Q: How does a nanobody grip a patch that mixes exposed aromatic rings with acidic and basic side chains, spread over strands and loops? That is the problem posed by this site on human IgGFc-binding protein (FCGBP).

The target sequence is: AECQAWGDPHYVTLDGHRFNFQGTCEYLLSAPCHGPPLGAENFTVTVANEHRGSQAVSYTRSVTLQIYNHSLTLSARWPRKLQVDGVFVTLPFQLDSLLHAHLSGADVVVTTTSGLSLAFDGDSFVRLRVPAAYAGSLCGLCGNYNQDPADDLKAVGGKPAGWQVGGAQGCGECVSKPCPSPCT

The starting nanobody is: EVQLLESGGGEVQPGGSLRLSCAASGFRFDWFEINWYRQAPGKQREWVSSITDEGKTYYAESVKGRFTISRDNAKNTLYLQMSSLRAEDTAVYYCARDLREHYDVKYWGQGTLVTVKP

Predicted structure:
């Protein structure tokens, strides 16, 4: 299944639930909340969002995958590039037998041996594909992956802001115009 | 690739009207808010108006009631209808998705000059 964030942003979860959410902090997109299923690799995907014009909407500025004790970041601040543990790498990139990253048009695409696929177009469009082995174990903006779209925001009472995982007190609400930065 | 091309500027008397257009290409126009900014000679660029991808509009206080922003997503075109123009509206008007200069790609146009004669 695939979770997407696009535009200002619109979201579709792993279960097909659609919603809009314009927060400007760092949010959990997907992770196994109580540990991964047996035999599956643990991971965390987070997004950091920003305003780019008015205060009425936001856009995905960056997405970070934490897996295999490494942190891989894709960002609109440097399109078509990848940071691994804070250091730019040359694409295509191979981390042992664990993951591969490459360019596909505007996208940087990260694929893992565990079956995850993350793509970011360097602007605003995030796609996260998660293997079926994780079904029922996930939380975040991408939902719980249980084939029921109706309960995907239940853990946060229907409020996507409940998935905030980063940001100082001012981060969730920009204090200037345009927002001077997402929480960095 | 990415282009935003403004047109419709010119000279006008105080109290007059102009309609600016912005033709956009190279990105998914219907996914993004689009903005008008302006820059008078010797001054910093200022925000004028925004319209979201769903059509909700926002205006700077100095232009409320005189300017109307609109968009046609089928034509990838942004508009600014300006009326009751004043000398202080004289500026180069820019169409922009955003103004972030630290990105490799520019999402703003070259501008169109509006001159309101004294």
């Amino acid at each position: 299944a695939e979770c997407q964030a696009w535009g200002d942003p619109h979201y579709v979860t792993l279960d097909g639930h659609r919603f809009n959410f314009q927060g400007t902090c760092e949010y959990l997109l997907s992770a196994p909340c109580h540990g991964p299923p047996l035999g599956a690799e643990n991971f965390t995907v987070t997004v950091a969002n920003e305003h780019r014009g008015s205060q009425a909407v936001s856009y995905t500025r960056s997405v970070t995958l934490q897996i295999y004790n490494h942190s891989l970041t894709l960002s609109a601040r440097w399109p078509r590039k990848l940071q691994v543990d804070g250091v730019f790498v040359t694409l295509p990139f191979q981390l042992d037998s664990l993951l591969h990253a490459h360019l596909s048009g505007a996208d940087v695409v990260v694929t893992t041996t565990s079956g995850l696929s993350l793509a970011f177009d360097g602007d605003s469009f995030v796609r996260l594909r998660v293997p079926a082995a994780y079904a029922g174990s996930l939380c975040g903006l991408c939902g719980n992956y249980n084939q029921d779209p109706a309960d995907d925001l239940k853990a946060v009472g229907g409020k996507p802001a409940g998935w905030q995982v980063g940001g100082a007190q001012g981060c969730g609400e920009c204090v200037s115009k345009p927002c001077p930065s997402p929480c960095t | 690739e990415v282009q935003l091309l403004e047109s419709g500027g010119g000279e006008v008397q105080p109290g007059g009207s102009l309609r600016l257009s912005c033709a956009a290409s190279g990105f998914r126009f219907d996914w993004f808010e689009i903005n008008w900014y302006r820059q008078a000679p010797g001054k910093q660029r200022e925000w004028v108006s925004s319209i979201t991808d769903e059509g909700k509009t926002y205006y700077a206080e100095s232009v409320k009631g005189r300017f109307t922003i609109s968009r046609d997503n089928a034509k990838n075109t942004l508009y600014l209808q300006m009326s009751s123009l004043r000398a202080e509206d004289t500026a180069v008007y820019y169409c922009a998705r955003d103004l972030r200069e630290h990105y490799d790609v520019k999402y703003w146009g070259q501008g169109t000059l509006v001159t309101v004669k004294p």

A: It has to cover the nonpolar surfaces while finding partners for the polar groups it buries. All structures and outcomes here are computed, and only experiments could confirm them. Numbering runs sequentially along each chain and follows no antibody scheme.

Q: What does F32W+T52W, in CDR1 and CDR2, do to the starting design?

A: It is predicted to be very damaging. Binder Phe32 originally rests against target Tyr59, while Thr52 only grazes target Val57. The mutant cannot be placed reliably. Two tryptophans may be too bulky, but neither can be blamed alone.

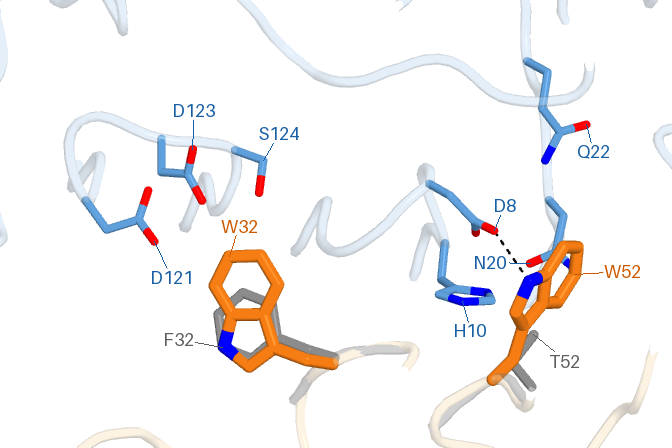
F32W+T52W near target Asp8, His10 and Asp123, with the old binder overlaid on the new pose, old side chains gray, new ones orange and target residues blue. Only one of the repeated predictions is pictured each time, with dashes for its possible hydrogen bonds; only those that persist from model to model count as bonds in the text.

Q: And F32W+D53Y?

A: This pair is also far less likely to bind, by the model. Binder Asp53, in CDR2, starts out hydrogen-bonded to target His10 and near the like charge of target Asp8. No dependable pose shows what tyrosine does instead. Trp32 is common to both mutants, making it a suspect, though it is never tested alone.

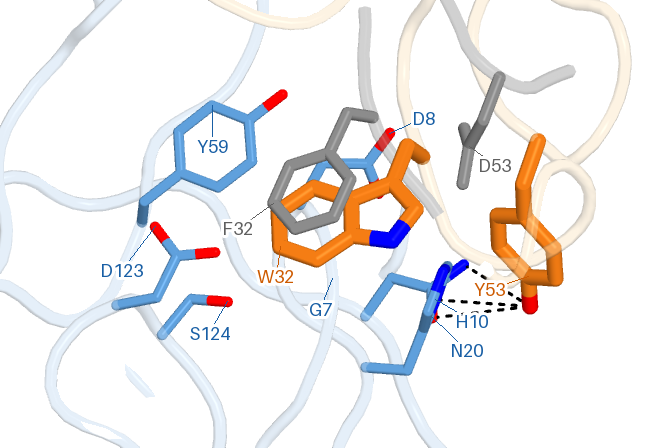
F32W+D53Y with target Asp8, His10, Tyr59 and Asp123.

Q: What about W31M+Y107K?

A: It is expected to hurt badly. In CDR1, binder Trp31 lies against target Trp6 and Phe125, whereas Tyr107 in CDR3 hardly reaches target Asp123. Losing the aromatic packing seems the likelier cause, but the substitutions come together and the new pose is uncertain.

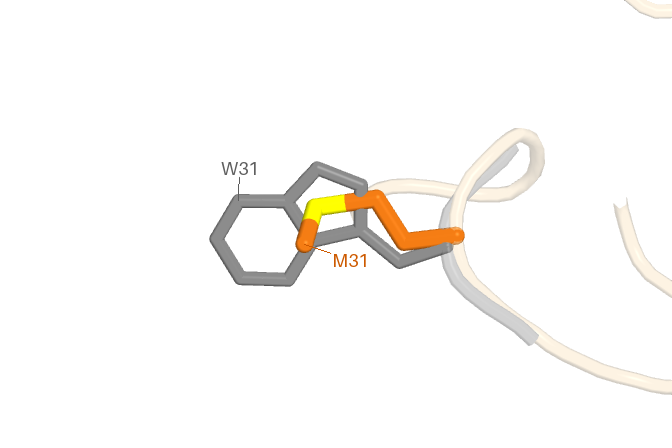
W31M, with the old binder overlaid on the new pose.

Q: How does F32Y+H102Y fare?

A: It is predicted to be slightly advantageous and becomes the running best. Binder Tyr32 keeps the contact with target Tyr59, adds packing against Ser124, and hydrogen-bonds to Asp123 and Ser124, as its new hydroxyl allows. In CDR3, His102 only brushes target Arg77, while Tyr102 lies against both Ala76 and Arg77. Binder Tyr103 also picks up target Trp78. Either substitution could supply the gain.

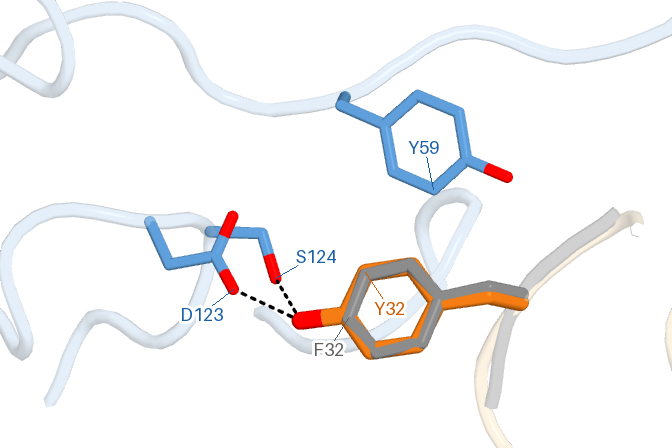
F32Y with target Tyr59, Asp123 and Ser124.

Q: With those two carried forward, what does D53G do?

A: It is predicted to be harmless but no real help, so the running best stays. Glycine removes the charge beside target Asp8 and also gives up the hydrogen bond to His10. Elsewhere, binder Trp31 gains a backbone bond to Asp8, while binder Glu33 loses contacts with target Gly53 and Ser54. The gains and losses may cancel.

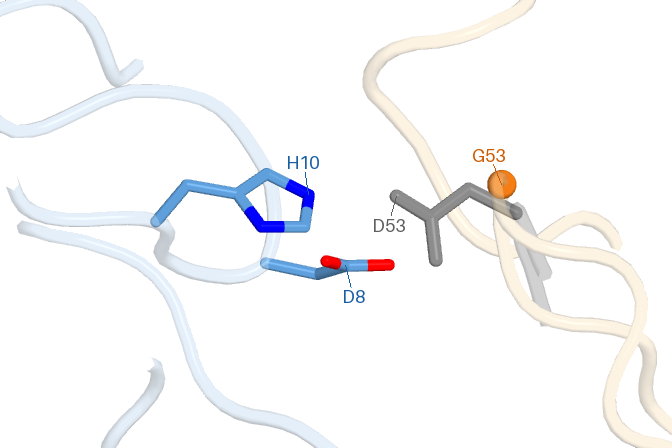
D53G with target Asp8 and His10.

Q: And D53N?

A: Asparagine is predicted to be tolerated, with essentially no change, and is not kept. It is neutral and close to aspartate in size, but only skims target Asp8 and His10. Relief from repulsion again seems to cost a hydrogen bond, and new contacts with the target's C-terminal tail bring no evident benefit.

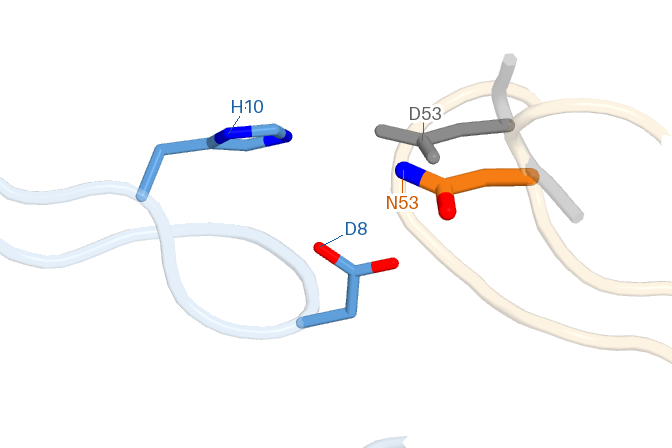
D53N with target Asp8 and His10.

Q: What happens with Y32F+Y103W?

A: The pair is predicted to destabilize the complex severely. Phe32 lacks the hydroxyl for bonding to target Asp123 and Ser124, and tryptophan replaces a CDR3 tyrosine that sits against target Trp78 and Pro79. No trustworthy pose emerges. Since the starting design accommodates Phe32, the larger ring at 103 may contribute, although that is not isolated.

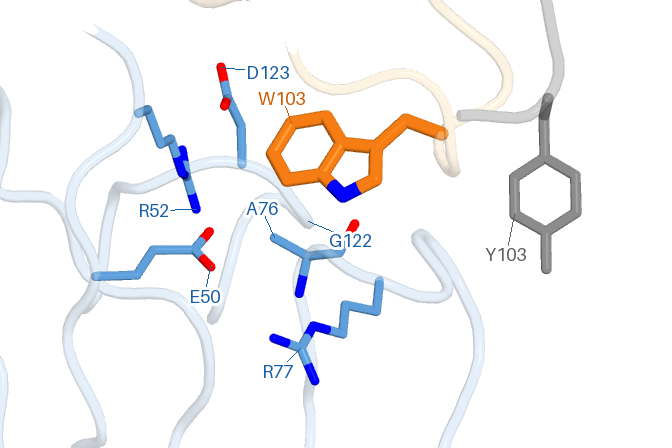
Y103W near target Glu50, Arg52 and Arg77, with the old binder overlaid on the new pose.

Q: What about D53S?

A: Serine is expected to help, and this mutant becomes the running best. It removes the repulsion, keeps a hydrogen bond to target His10, and bonds to target Asp8 through both side chain and backbone. The backbones of binder Trp31 and Glu33 also engage Asp8, although binder Arg100 loses its salt bridge to target Glu50. Given glycine and asparagine, removing the charge seems insufficient; a small hydroxyl that fits these partners probably makes the difference.

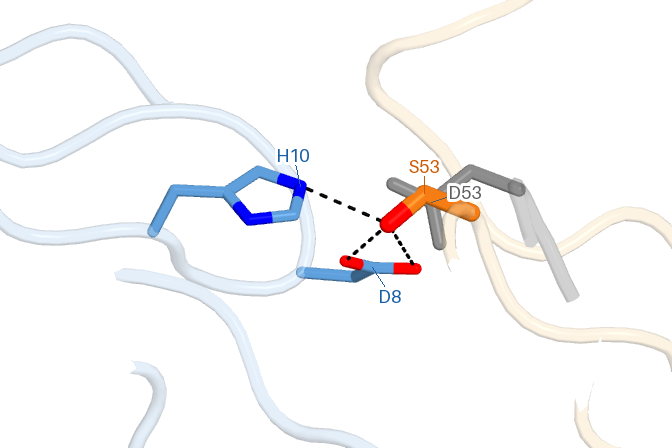
D53S with target Asp8 and His10.

Q: From there, what does S53R+R97N do?

A: It is predicted to be very harmful. It replaces the serine bonded to target Asp8 and His10, and removes the salt bridge from binder Arg97, in CDR3, to target Asp123. Arginine at 53 might complement Asp8 in charge yet be too long. Without a reliable pose, the cause stays open.

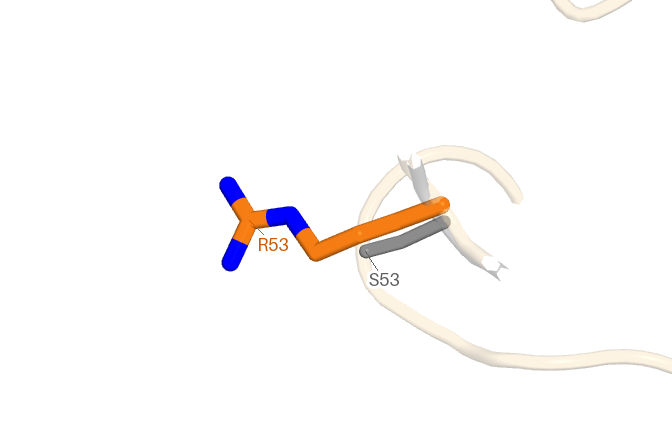
S53R, with the old binder overlaid on the new pose.

Q: And W31V?

A: By the model, this mutant is much less likely to bind. Valine keeps the backbone bond to target Asp8 and touches Trp6 and His10, but does not reach Phe125 as tryptophan does. Neighboring binder Tyr32 also loses its bond to target Asp123 and its packing against Ser124. The broad indole probably both spans the target's aromatic rings and steadies CDR1.

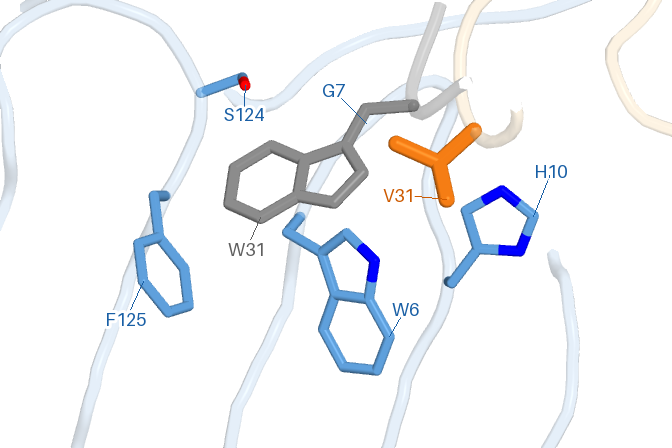
W31V with target Trp6, His10 and Phe125.

Q: How does E33A+S50T do?

A: It is predicted to stabilize the complex and is carried forward as the running best. Binder Ala33 gives up glutamate's hydrogen bonds to target Ser54, but keeps the backbone bonds to Asp8 and Tyr59 and nestles against Asp8 and Val57. In CDR2, Ser50 scarcely meets target Ser54, whereas Thr50 hydrogen-bonds to it and contacts Ala56. Threonine may take over glutamate's polar role while alanine removes a charge near Asp8, but the credit belongs to the pair.

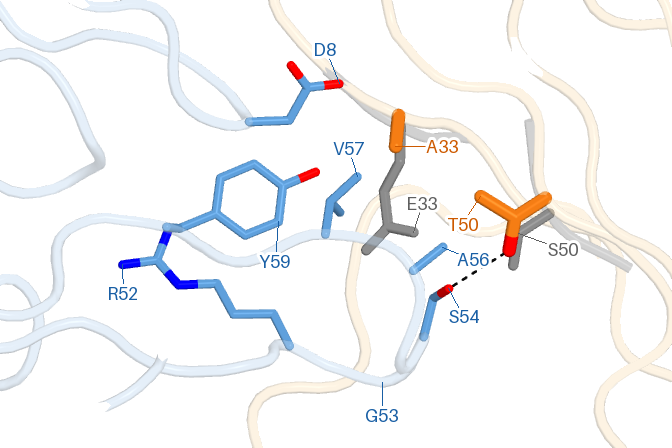
E33A+S50T with target Asp8, Ser54, Ala56, Val57 and Tyr59.

Q: What does S53N do in that background?

A: It is expected to hurt. Asparagine still hydrogen-bonds to target Asp8 and His10, but serine's backbone bond to Asp8 goes. So do the backbone bonds from binder Trp31 to Asp8 and from binder Ala33 to target Tyr59. The larger amide may nudge the loops out of position.

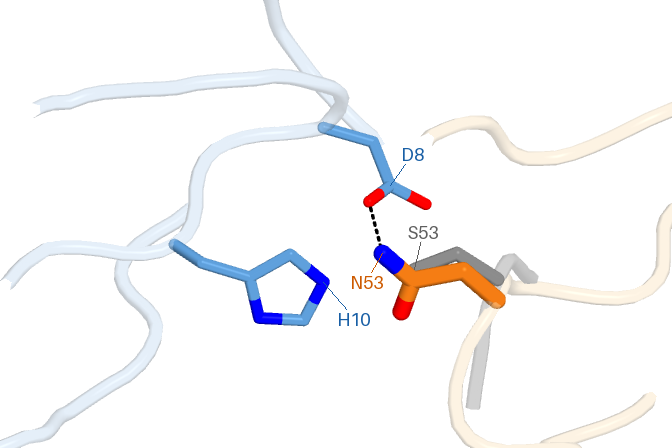
S53N with target Asp8 and His10.

Q: And Y102I?

A: Isoleucine is predicted to be highly damaging. Binder Tyr102 hydrogen-bonds to target Glu50 and lies against Glu50, Ala76 and Arg77, while isoleucine makes only glancing contact. Binder Arg100 also loses a salt bridge to target Asp123. A shorter, branched side chain apparently cannot replace the ring's reach or its hydroxyl.

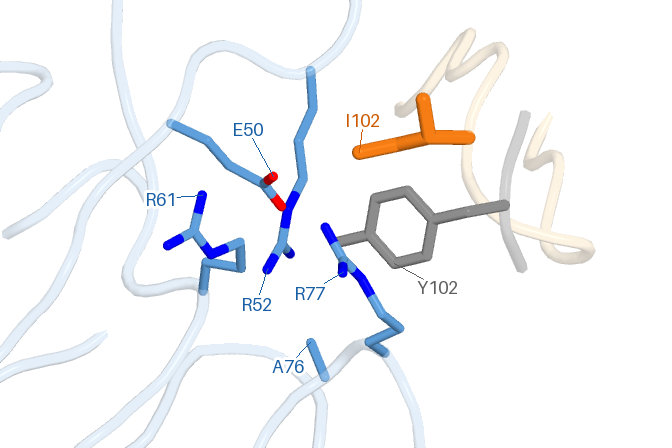
Y102I with target Glu50, Ala76 and Arg77.

Q: What about Y58I+Y103M?

A: This pair is predicted to be harmful. Binder position 58, in CDR2, still contacts target Ala56, and position 103 still contacts target Pro79, so the direct contacts do not explain the result. Binder Tyr32 loses target Gly7, and binder Glu54 trades its bond to target Asn20 for one to His10, which may reflect a shifted fit.

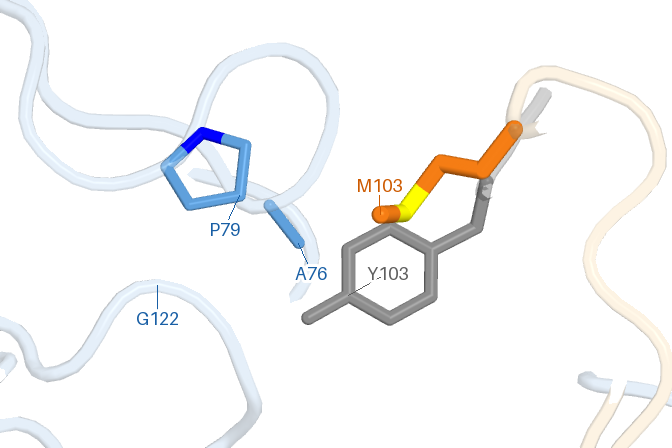
Y103M with target Ala76, Pro79 and Gly122.

Q: Which design comes out best overall?

A: The one carrying F32Y+E33A+S50T+D53S+H102Y. By the model it is far more likely to bind than the start, and its interface is predicted with confidence.

Its sequence is: EVQLLESGGGEVQPGGSLRLSCAASGFRFDWYAINWYRQAPGKQREWVSTITSEGKTYYAESVKGRFTISRDNAKNTLYLQMSSLRAEDTAVYYCARDLREYYDVKYWGQGTLVTVKP

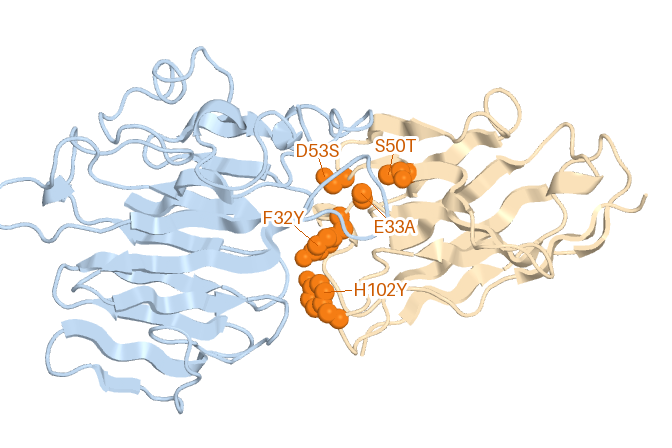
The whole final complex, with the target pale blue, the binder pale orange and side chains that differ from the start as orange spheres.

Q: So what does this target want from a binder?

A: The predictions favor aromatic side chains at binder positions 31 and 102, each supported by a single substitution: tryptophan across target Trp6 and Phe125, and tyrosine against target Glu50, Ala76 and Arg77. At binder position 53 they favor serine, small and neutral, bonding to target Asp8 and His10 while the CDR1 backbone also engages Asp8.

Evidence from pairs supports binder Tyr32 reaching target Asp123 and Ser124, and Ala33 with Thr50 along the target loop from Ser54 to Val57. More tentatively, it supports keeping binder Arg97 for its salt bridge, and the tyrosines at 58 and 103.

The predictions disfavor smaller aliphatic replacements at 31 or 102, asparagine in place of Ser53, and the tested pairs that put tryptophan at 32, 52 or 103, or a bulky residue at 53.